The target is a carboxypeptidase regulatory-like domain-containing protein from Planctomycetaceae.

Target sequence: MNVGVCCLFLLGCGTDSTGPERFVLSGQVLHNGQPVPAGQVILMPDTAKGNQGPGAVGTIENGRWHTDPNKGPVSGPHIAMLNGYASTEATVPGGDPPMLFTEFKTEVDVTADASDVDFDVNVKGK

Starting nanobody, numbered sequentially along its chain: QVQLQESGGGLVQPGGSLRLSCAASGFSIQYYNMSWVRQAPEKGLEWVSTIDPFDGSTYYKDSVKGRFTVSRDNAKNTLYLQMNSLKPEDAAQYYCARPGYLDWPTRDPELLLRGQGTQVTVSS

This is the structural model for those sequences.
């Protein structure tokens, strides 16, 4: 009988951690060499490459993005979809700020926690 | 141009059913937490239901669980709400919605991009 096993309460006695291991990712997000002020990074397991599992979302702020540590991606190949906005100042309910780009897609292979998962949208010379 | 166009509302008797549709353009619904929200006269916006973009998991306000079903067709870029066993308290303007950039993912109706809505009226 495992009563009183709550020594990890500060970590939220995580009774719901039954899924696959999740990873913590972060990095820079640039658009034509400039930090992207706001946006999202959406990670979908790449089913065409045999991956499966839950997706993940990260927030872009001031040129950097981060996943939620408890809701990061599973391992393996993913399609990353990015939306970027010109401002963090949009507070109009139901509205987006002016778009820099939308639905930019690239591939990410998740193997470990990483803080150098960088995106450069519209690379030079394109 | 991001657009959301709701349809399928109408007048129905208590206990009846309606199916709402939301055609999206200018973005792909498969990447977003898509939601239904509603507003009754002289009331604030109320979250109703959300479908998770990744695994299709569905979430409902307690008062509609078991009666409403949210679904999507990613190929048609269309969100649906099947409403069964309608009650007078379900009468409202219903909106299809997606998160704006600041609070992704959010269920707060004030922070969602919405269409113009479709009216559901339940006669009594």
């Amino acid at each position: 009988m495992n009563v009183g096993v709550c020594c990890l309460f500060l970590l939220g006695c995580g009774t719901d951690s039954t899924g696959p291991e999740r990873f913590v990712l972060s990095g820079q997000v640039l658009h034509n060499g400039q930090p992207v002020p706001a946006g999202q990074v959406i990670l979908m397991p790449d089913t065409a490459k045999g991956n499966q599992g839950p997706g993940a979302v990260g927030t872009i702020e001031n040129g950097r993005w981060h996943t939620d540590p408890n809701k990061g991606p599973v391992s393996g190949p993913h399609i990353a979809m990015l939306n970027g906005y010109a401002s963090t100042e949009a507070t109009v309910p139901g509205g987006d700020p002016p778009m820099l780009f939308t639905e930019f897609k690239t591939e990410v292979d998740v193997t470990a926690d990483a803080s150098d998962v960088d995106f450069d949208v519209n690379v030079k010379g394109k | 141009q991001v657009q959301l166009q709701e349809s399928g509302g109408g007048l129905v008797q208590p206990g009846g059913s309606l199916r709402l549709s939301c055609a999206a353009s200018g973005f792909s619904i498969q990447y977003y937490n898509m939601s239904w929200v509603r507003q009754a006269p002289e009331k604030g916006l109320e979250w109703v239901s959300t479908i998770d973009p990744f695994d299709g998991s569905t979430y409902y306000k307690d008062s509609v669980k078991g009666r409403f079903t949210v679904s999507r067709d990613n190929a048609k870029n269309t969100l649906y709400l099947q409403m069964n066993s309608l009650k007078p308290e379900d009468a409202a303007q219903y909106y299809c919605a997606r998160p704006g950039y600041l609070d992704w993912p959010t269920r707060d109706p004030e922070l969602l991009l919405r269409g113009q809505g479709t009216q559901v009226t339940v006669s009594s």

Every structure here, and every verdict on whether a change helps or harms binding, is computed rather than measured.

The binder's R98, in CDR3, forms a salt bridge with the target's D96. True or false: R98K would boost affinity. False; predicted affinity stays about level, and the starting design remains the running best. Lysine makes the same salt bridge, which suggests that either positive side chain can serve.

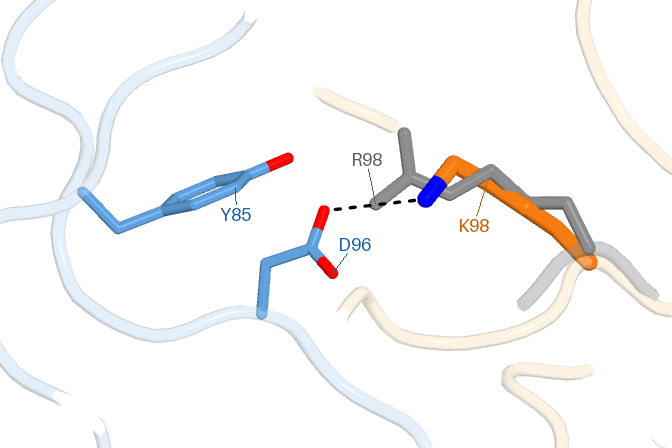
R98K near the target's Y85 and D96, with the old side chain in gray, the new one in orange and target residues in blue. Throughout, dashed lines are the polar contacts of just the one model drawn; the text goes by what most predictions agree on, which may be fewer bonds.

The binder's F54, in CDR2, rests against the target's I42, M44, G55, A56 and V57, while its D103, in CDR3, has no steady partner. Can F54L and D103G together be regarded as beneficial? Yes, the predicted benefit is large, and both are carried forward in a new running best. L54 lies against the target's G55, A56 and V57 and adds a backbone-to-backbone hydrogen bond with G55; G103 makes no lasting contact. The smaller leucine may let the backbones approach, but the changes come together, so neither can claim the credit.

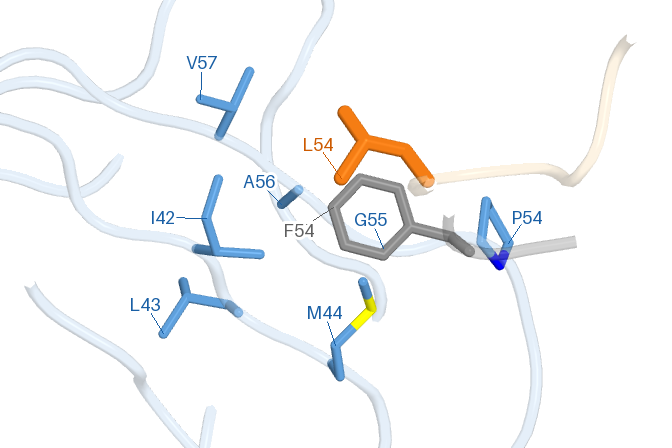
F54L beside the target's I42, M44, G55, A56 and V57.

In CDR3, the binder's G100 only grazes the target's D96. After G100R, does binding go down? Yes, predicted binding falls steeply, and glycine stays. No reliable bound arrangement emerges. An arginine near an aspartate sounds attractive, but the loop may need glycine's flexibility or small size.

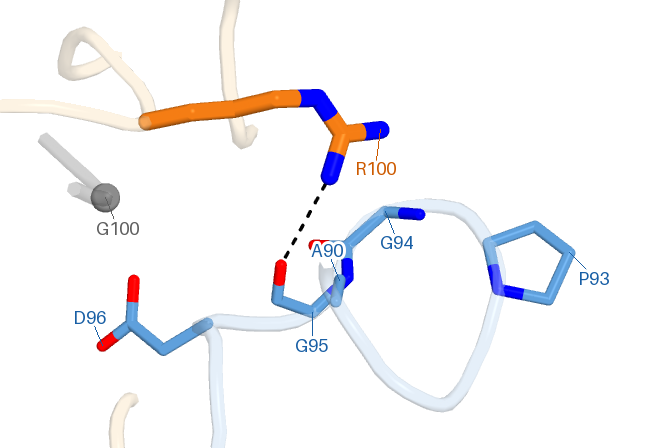
G100R near the target's A90, P93, G94, G95 and D96.

The binder's Y32, in CDR1, hydrogen-bonds to N83 on a target strand. With Y32F, is binding tightened or loosened? Greatly loosened, by the look of the prediction, so tyrosine is kept. The binder can no longer be placed with confidence. Phenylalanine lacks only the hydroxyl, which points to the bond with N83 as an important anchor.

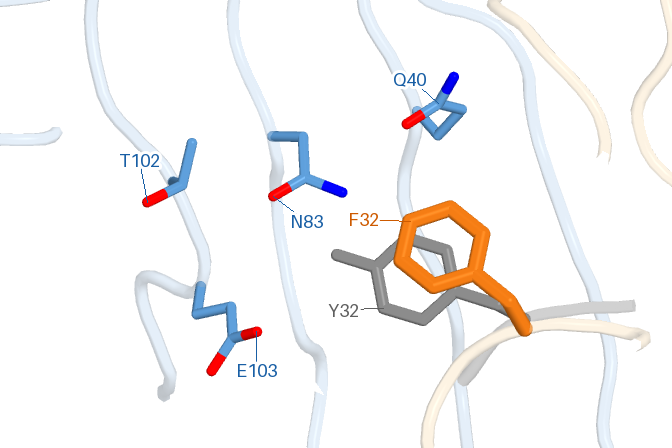
Y32F with the target's Q40, N83, T102 and E103.

Next door, the binder's Y31 lies against the target's I42, M44, M81 and K105. Is the Y31M design worse at binding than the running best? Yes, it is predicted to be far worse, and is set aside. The modelled complex is too uncertain to read contacts from. A flexible methionine is probably a poor substitute for a broad, rigid ring on this mostly hydrophobic patch.

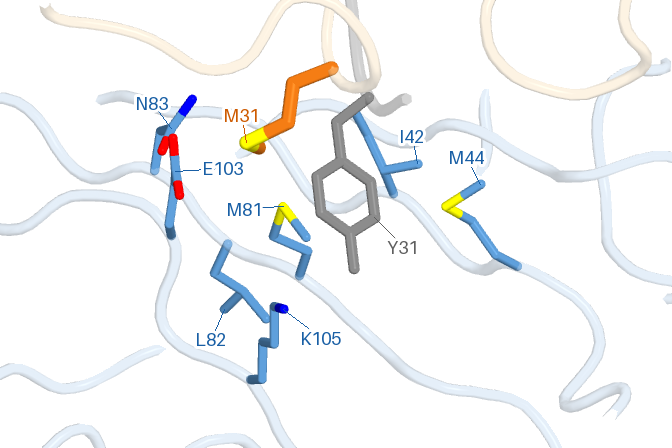
Y31M among the target's I42, M44, M81 and K105.

Return to the binder's Y32 and its hydrogen bond with the target's N83. If Y32H were made, would the binder lose grip? Yes, its computed grip loosens sharply, and tyrosine again stays. No trustworthy placement results. Histidine can form hydrogen bonds, but it is shorter and presumably cannot reach where the tyrosine hydroxyl does.

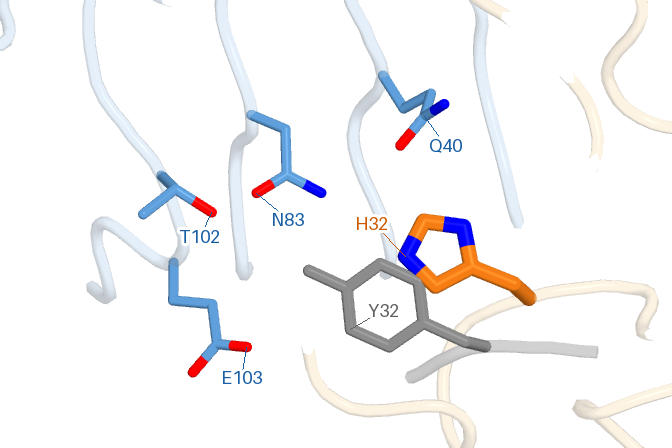
Y32H with the target's Q40, N83, T102 and E103.

The binder's Y31 still covers the target's I42, M44, M81 and K105. True or false: Y31F would raise affinity. False; predicted affinity goes down, and the change is dropped. F31 keeps those neighbours and adds the target's E103, while the binder's G100 gains a backbone hydrogen bond with the target's G94. These contacts do not explain the loss, though the site may prefer a larger aromatic side chain or one with a polar group.

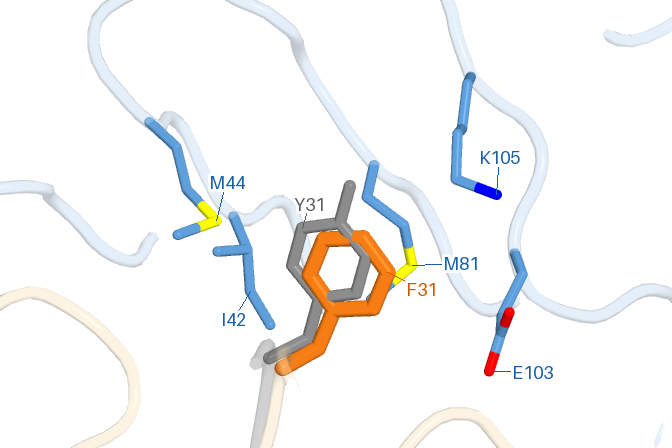
Y31F against the target's I42, M44, M81, E103 and K105.

The binder's S28, in CDR1, hydrogen-bonds to the target's E103 through both backbone and side chain. Can S28N be counted as beneficial? No, it is predicted to be detrimental, so serine remains. Asparagine keeps both kinds of bond and also presses against E103, and the backbone bond from the binder's G100 to the target's G94 appears here too. The contacts give no clear cause; perhaps the longer side chain fits less comfortably.

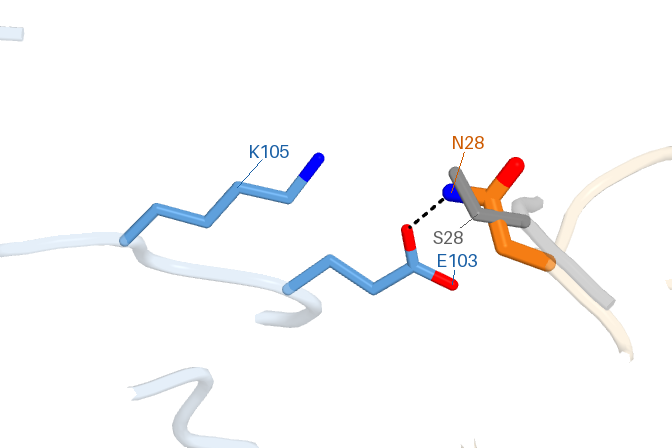
S28N beside the target's E103 and K105.

The binder's F27, also in CDR1, just brushes the target's E103. Does binding drop after F27L? No, predicted binding goes up instead, and this design becomes the running best. L27 is equally marginal at the interface, but the binder's Y32 gains a hydrogen bond to E103. The benefit may be indirect, with leucine letting the loop settle differently.

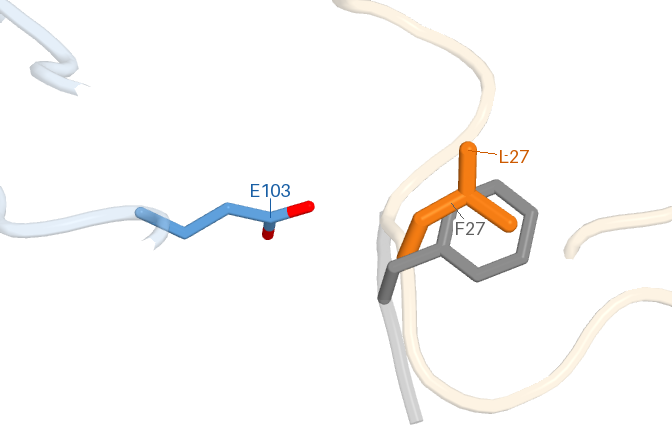
F27L near the target's E103.

Consider again the binder's S28, whose backbone and side chain both bond to the target's E103. Does S28K tighten or loosen binding? It loosens predicted binding greatly, and is not kept. Lysine lies against E103 and retains the backbone bond, but the side-chain bond goes. The binder's Y31 also loses the target's I42, and its L54 loses the target's V57. A short hydrogen-bonding group seems to matter more here than an opposite charge.

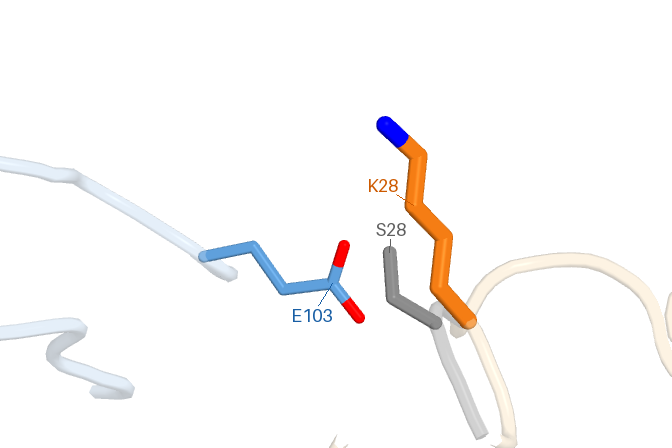
S28K beside the target's E103.

In CDR2, the binder's P53 makes only glancing contact with the target's M44. Is the P53A design a worse binder than the running best? No, it is predicted to be about equivalent, and the running best keeps its proline. Alanine meets M44 just as lightly, so the proline ring appears dispensable.

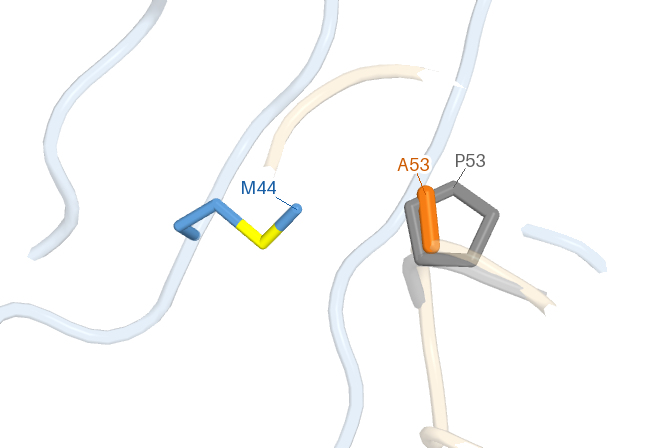
P53A near the target's M44.

The binder's D55, in the same loop, skims the target's P54. Would D55I cost the binder its grip? Yes, the modelled grip is far looser, and aspartate stays. I55 finds no steady partner. The binder's L54 loses its backbone bond with the target's G55 and its contact with V57, and the binder's Y31 loses the target's I42. New contacts, from the binder's L54 and L113 to the target's M44 and G94 respectively, apparently do not compensate. Aspartate may help hold the CDR2 turn in shape.

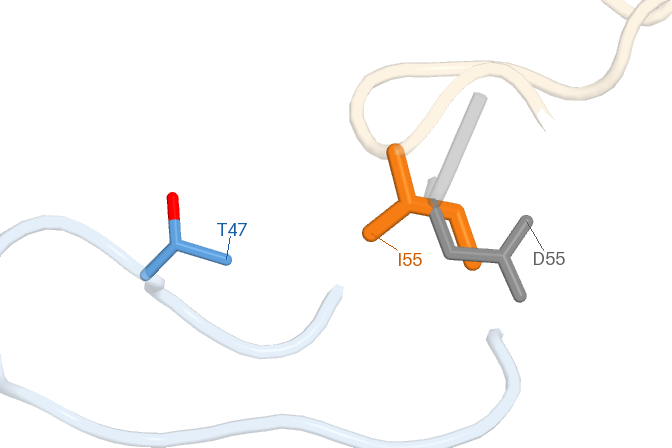
D55I near the target's T47, with the old binder laid onto the new pose.

Back in CDR1, the binder's Y31 sits on the target's I42, M44, M81 and K105. True or false: Y31W would boost affinity. True; predicted affinity goes up, and W31 joins the running best. Tryptophan keeps those contacts and also reaches the target's I79. Its broader ring system probably covers more of the hydrophobic strand surface, which fits the poorer showing of phenylalanine and methionine.

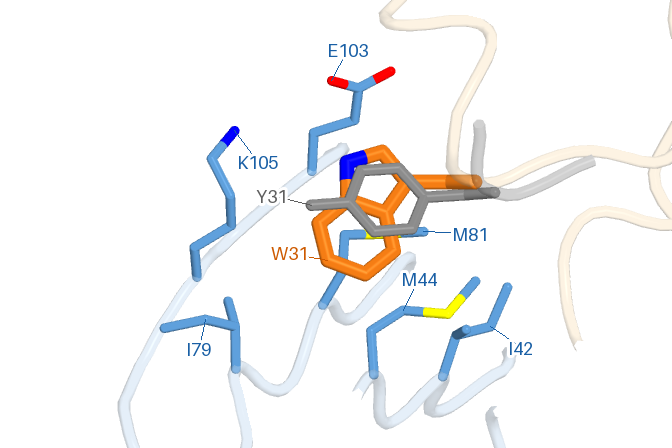
Y31W against the target's I42, M44, I79, M81 and K105.

The binder's P53 lightly meets the target's M44, and its Y101, in CDR3, leans on the target's Y85 and P97. Can P53F with Y101F be regarded as beneficial? No, the pair is predicted to be highly detrimental, and neither is kept. The binder shifts on the target. F53 contacts the target's I42 and M44, while F101 lies against the target's Y85, D96, P97 and M99, with backbone hydrogen bonds to Y85 and D96. The binder's L102 picks up the target's Y85, T88 and A90. These added contacts may come at the price of a poorer overall fit, and the blame cannot be assigned to either change alone.

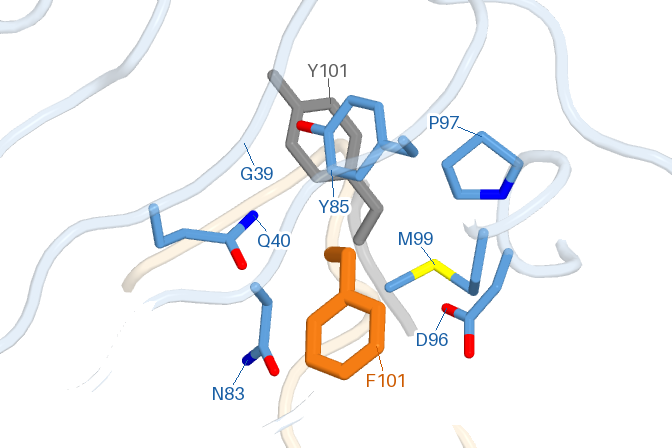
Y101F among the target's Y85, D96, P97 and M99.

The binder's P99, in CDR3, scarcely reaches the target's D96. After P99T, does binding go down? Yes, predicted binding drops a long way, and proline is retained. Threonine has no stable contact with the target. So little contact is lost that the likelier cause is loop shape, which proline's rigid ring may maintain.

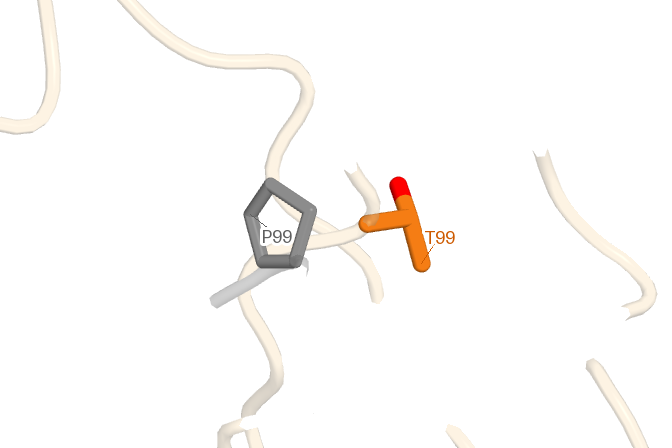
P99T, with no target residue close enough to be drawn.

Beside it, the binder's R98 still holds its salt bridge to the target's D96. With R98S, is binding tightened or loosened? Loosened, according to the prediction, so arginine stays. The short, neutral serine loses the bridge and finds no other steady partner. Since lysine is tolerated, a positive charge that reaches D96 seems to be what counts.

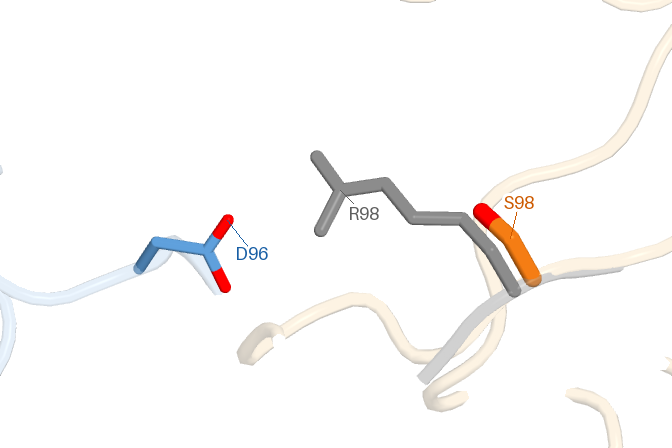
R98S near the target's D96.

The best design overall carries F27L, Y31W, F54L and D103G, and is predicted to bind far better than the starting nanobody.

Its sequence: QVQLQESGGGLVQPGGSLRLSCAASGLSIQWYNMSWVRQAPEKGLEWVSTIDPLDGSTYYKDSVKGRFTVSRDNAKNTLYLQMNSLKPEDAAQYYCARPGYLGWPTRDPELLLRGQGTQVTVSS

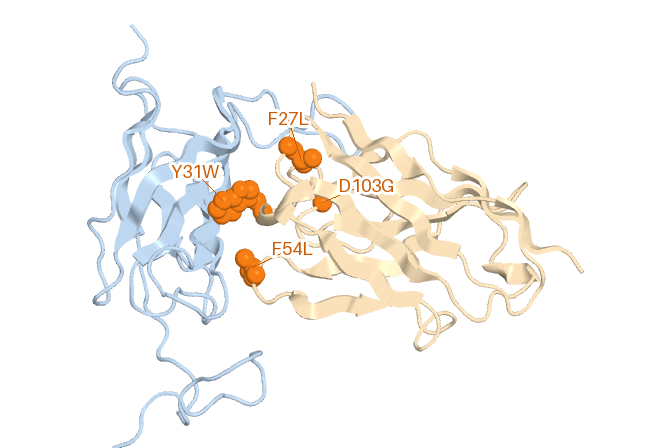
The whole final complex, with the target in pale blue, the binder in pale orange and the side chains that differ from the start as orange spheres.

What, then, does this target want from a binder? In CDR1, the predictions favor a broad aromatic at 31, best tryptophan, over the target's I42, M44, I79, M81 and K105. They favor tyrosine at 32, bonding to the target's N83 and E103, a small serine at 28, also bonding to E103, and leucine over phenylalanine at 27. In CDR2 they favor L54, seen only together with G103, lying along the target's M44, G55, A56 and V57 with a backbone bond to G55. In CDR3 they favor a positive side chain at 98 for the target's D96, while the best design also rests Y101 on the target's Y85 and P97, and L113 on its G95.

The predictions argue against longer side chains at the binder's position 28, losing the hydroxyl at 32, and combining P53F with Y101F. They also favor leaving the binder's D55, P99 and G100 alone: these hardly touch the target, yet may shape the loops that do.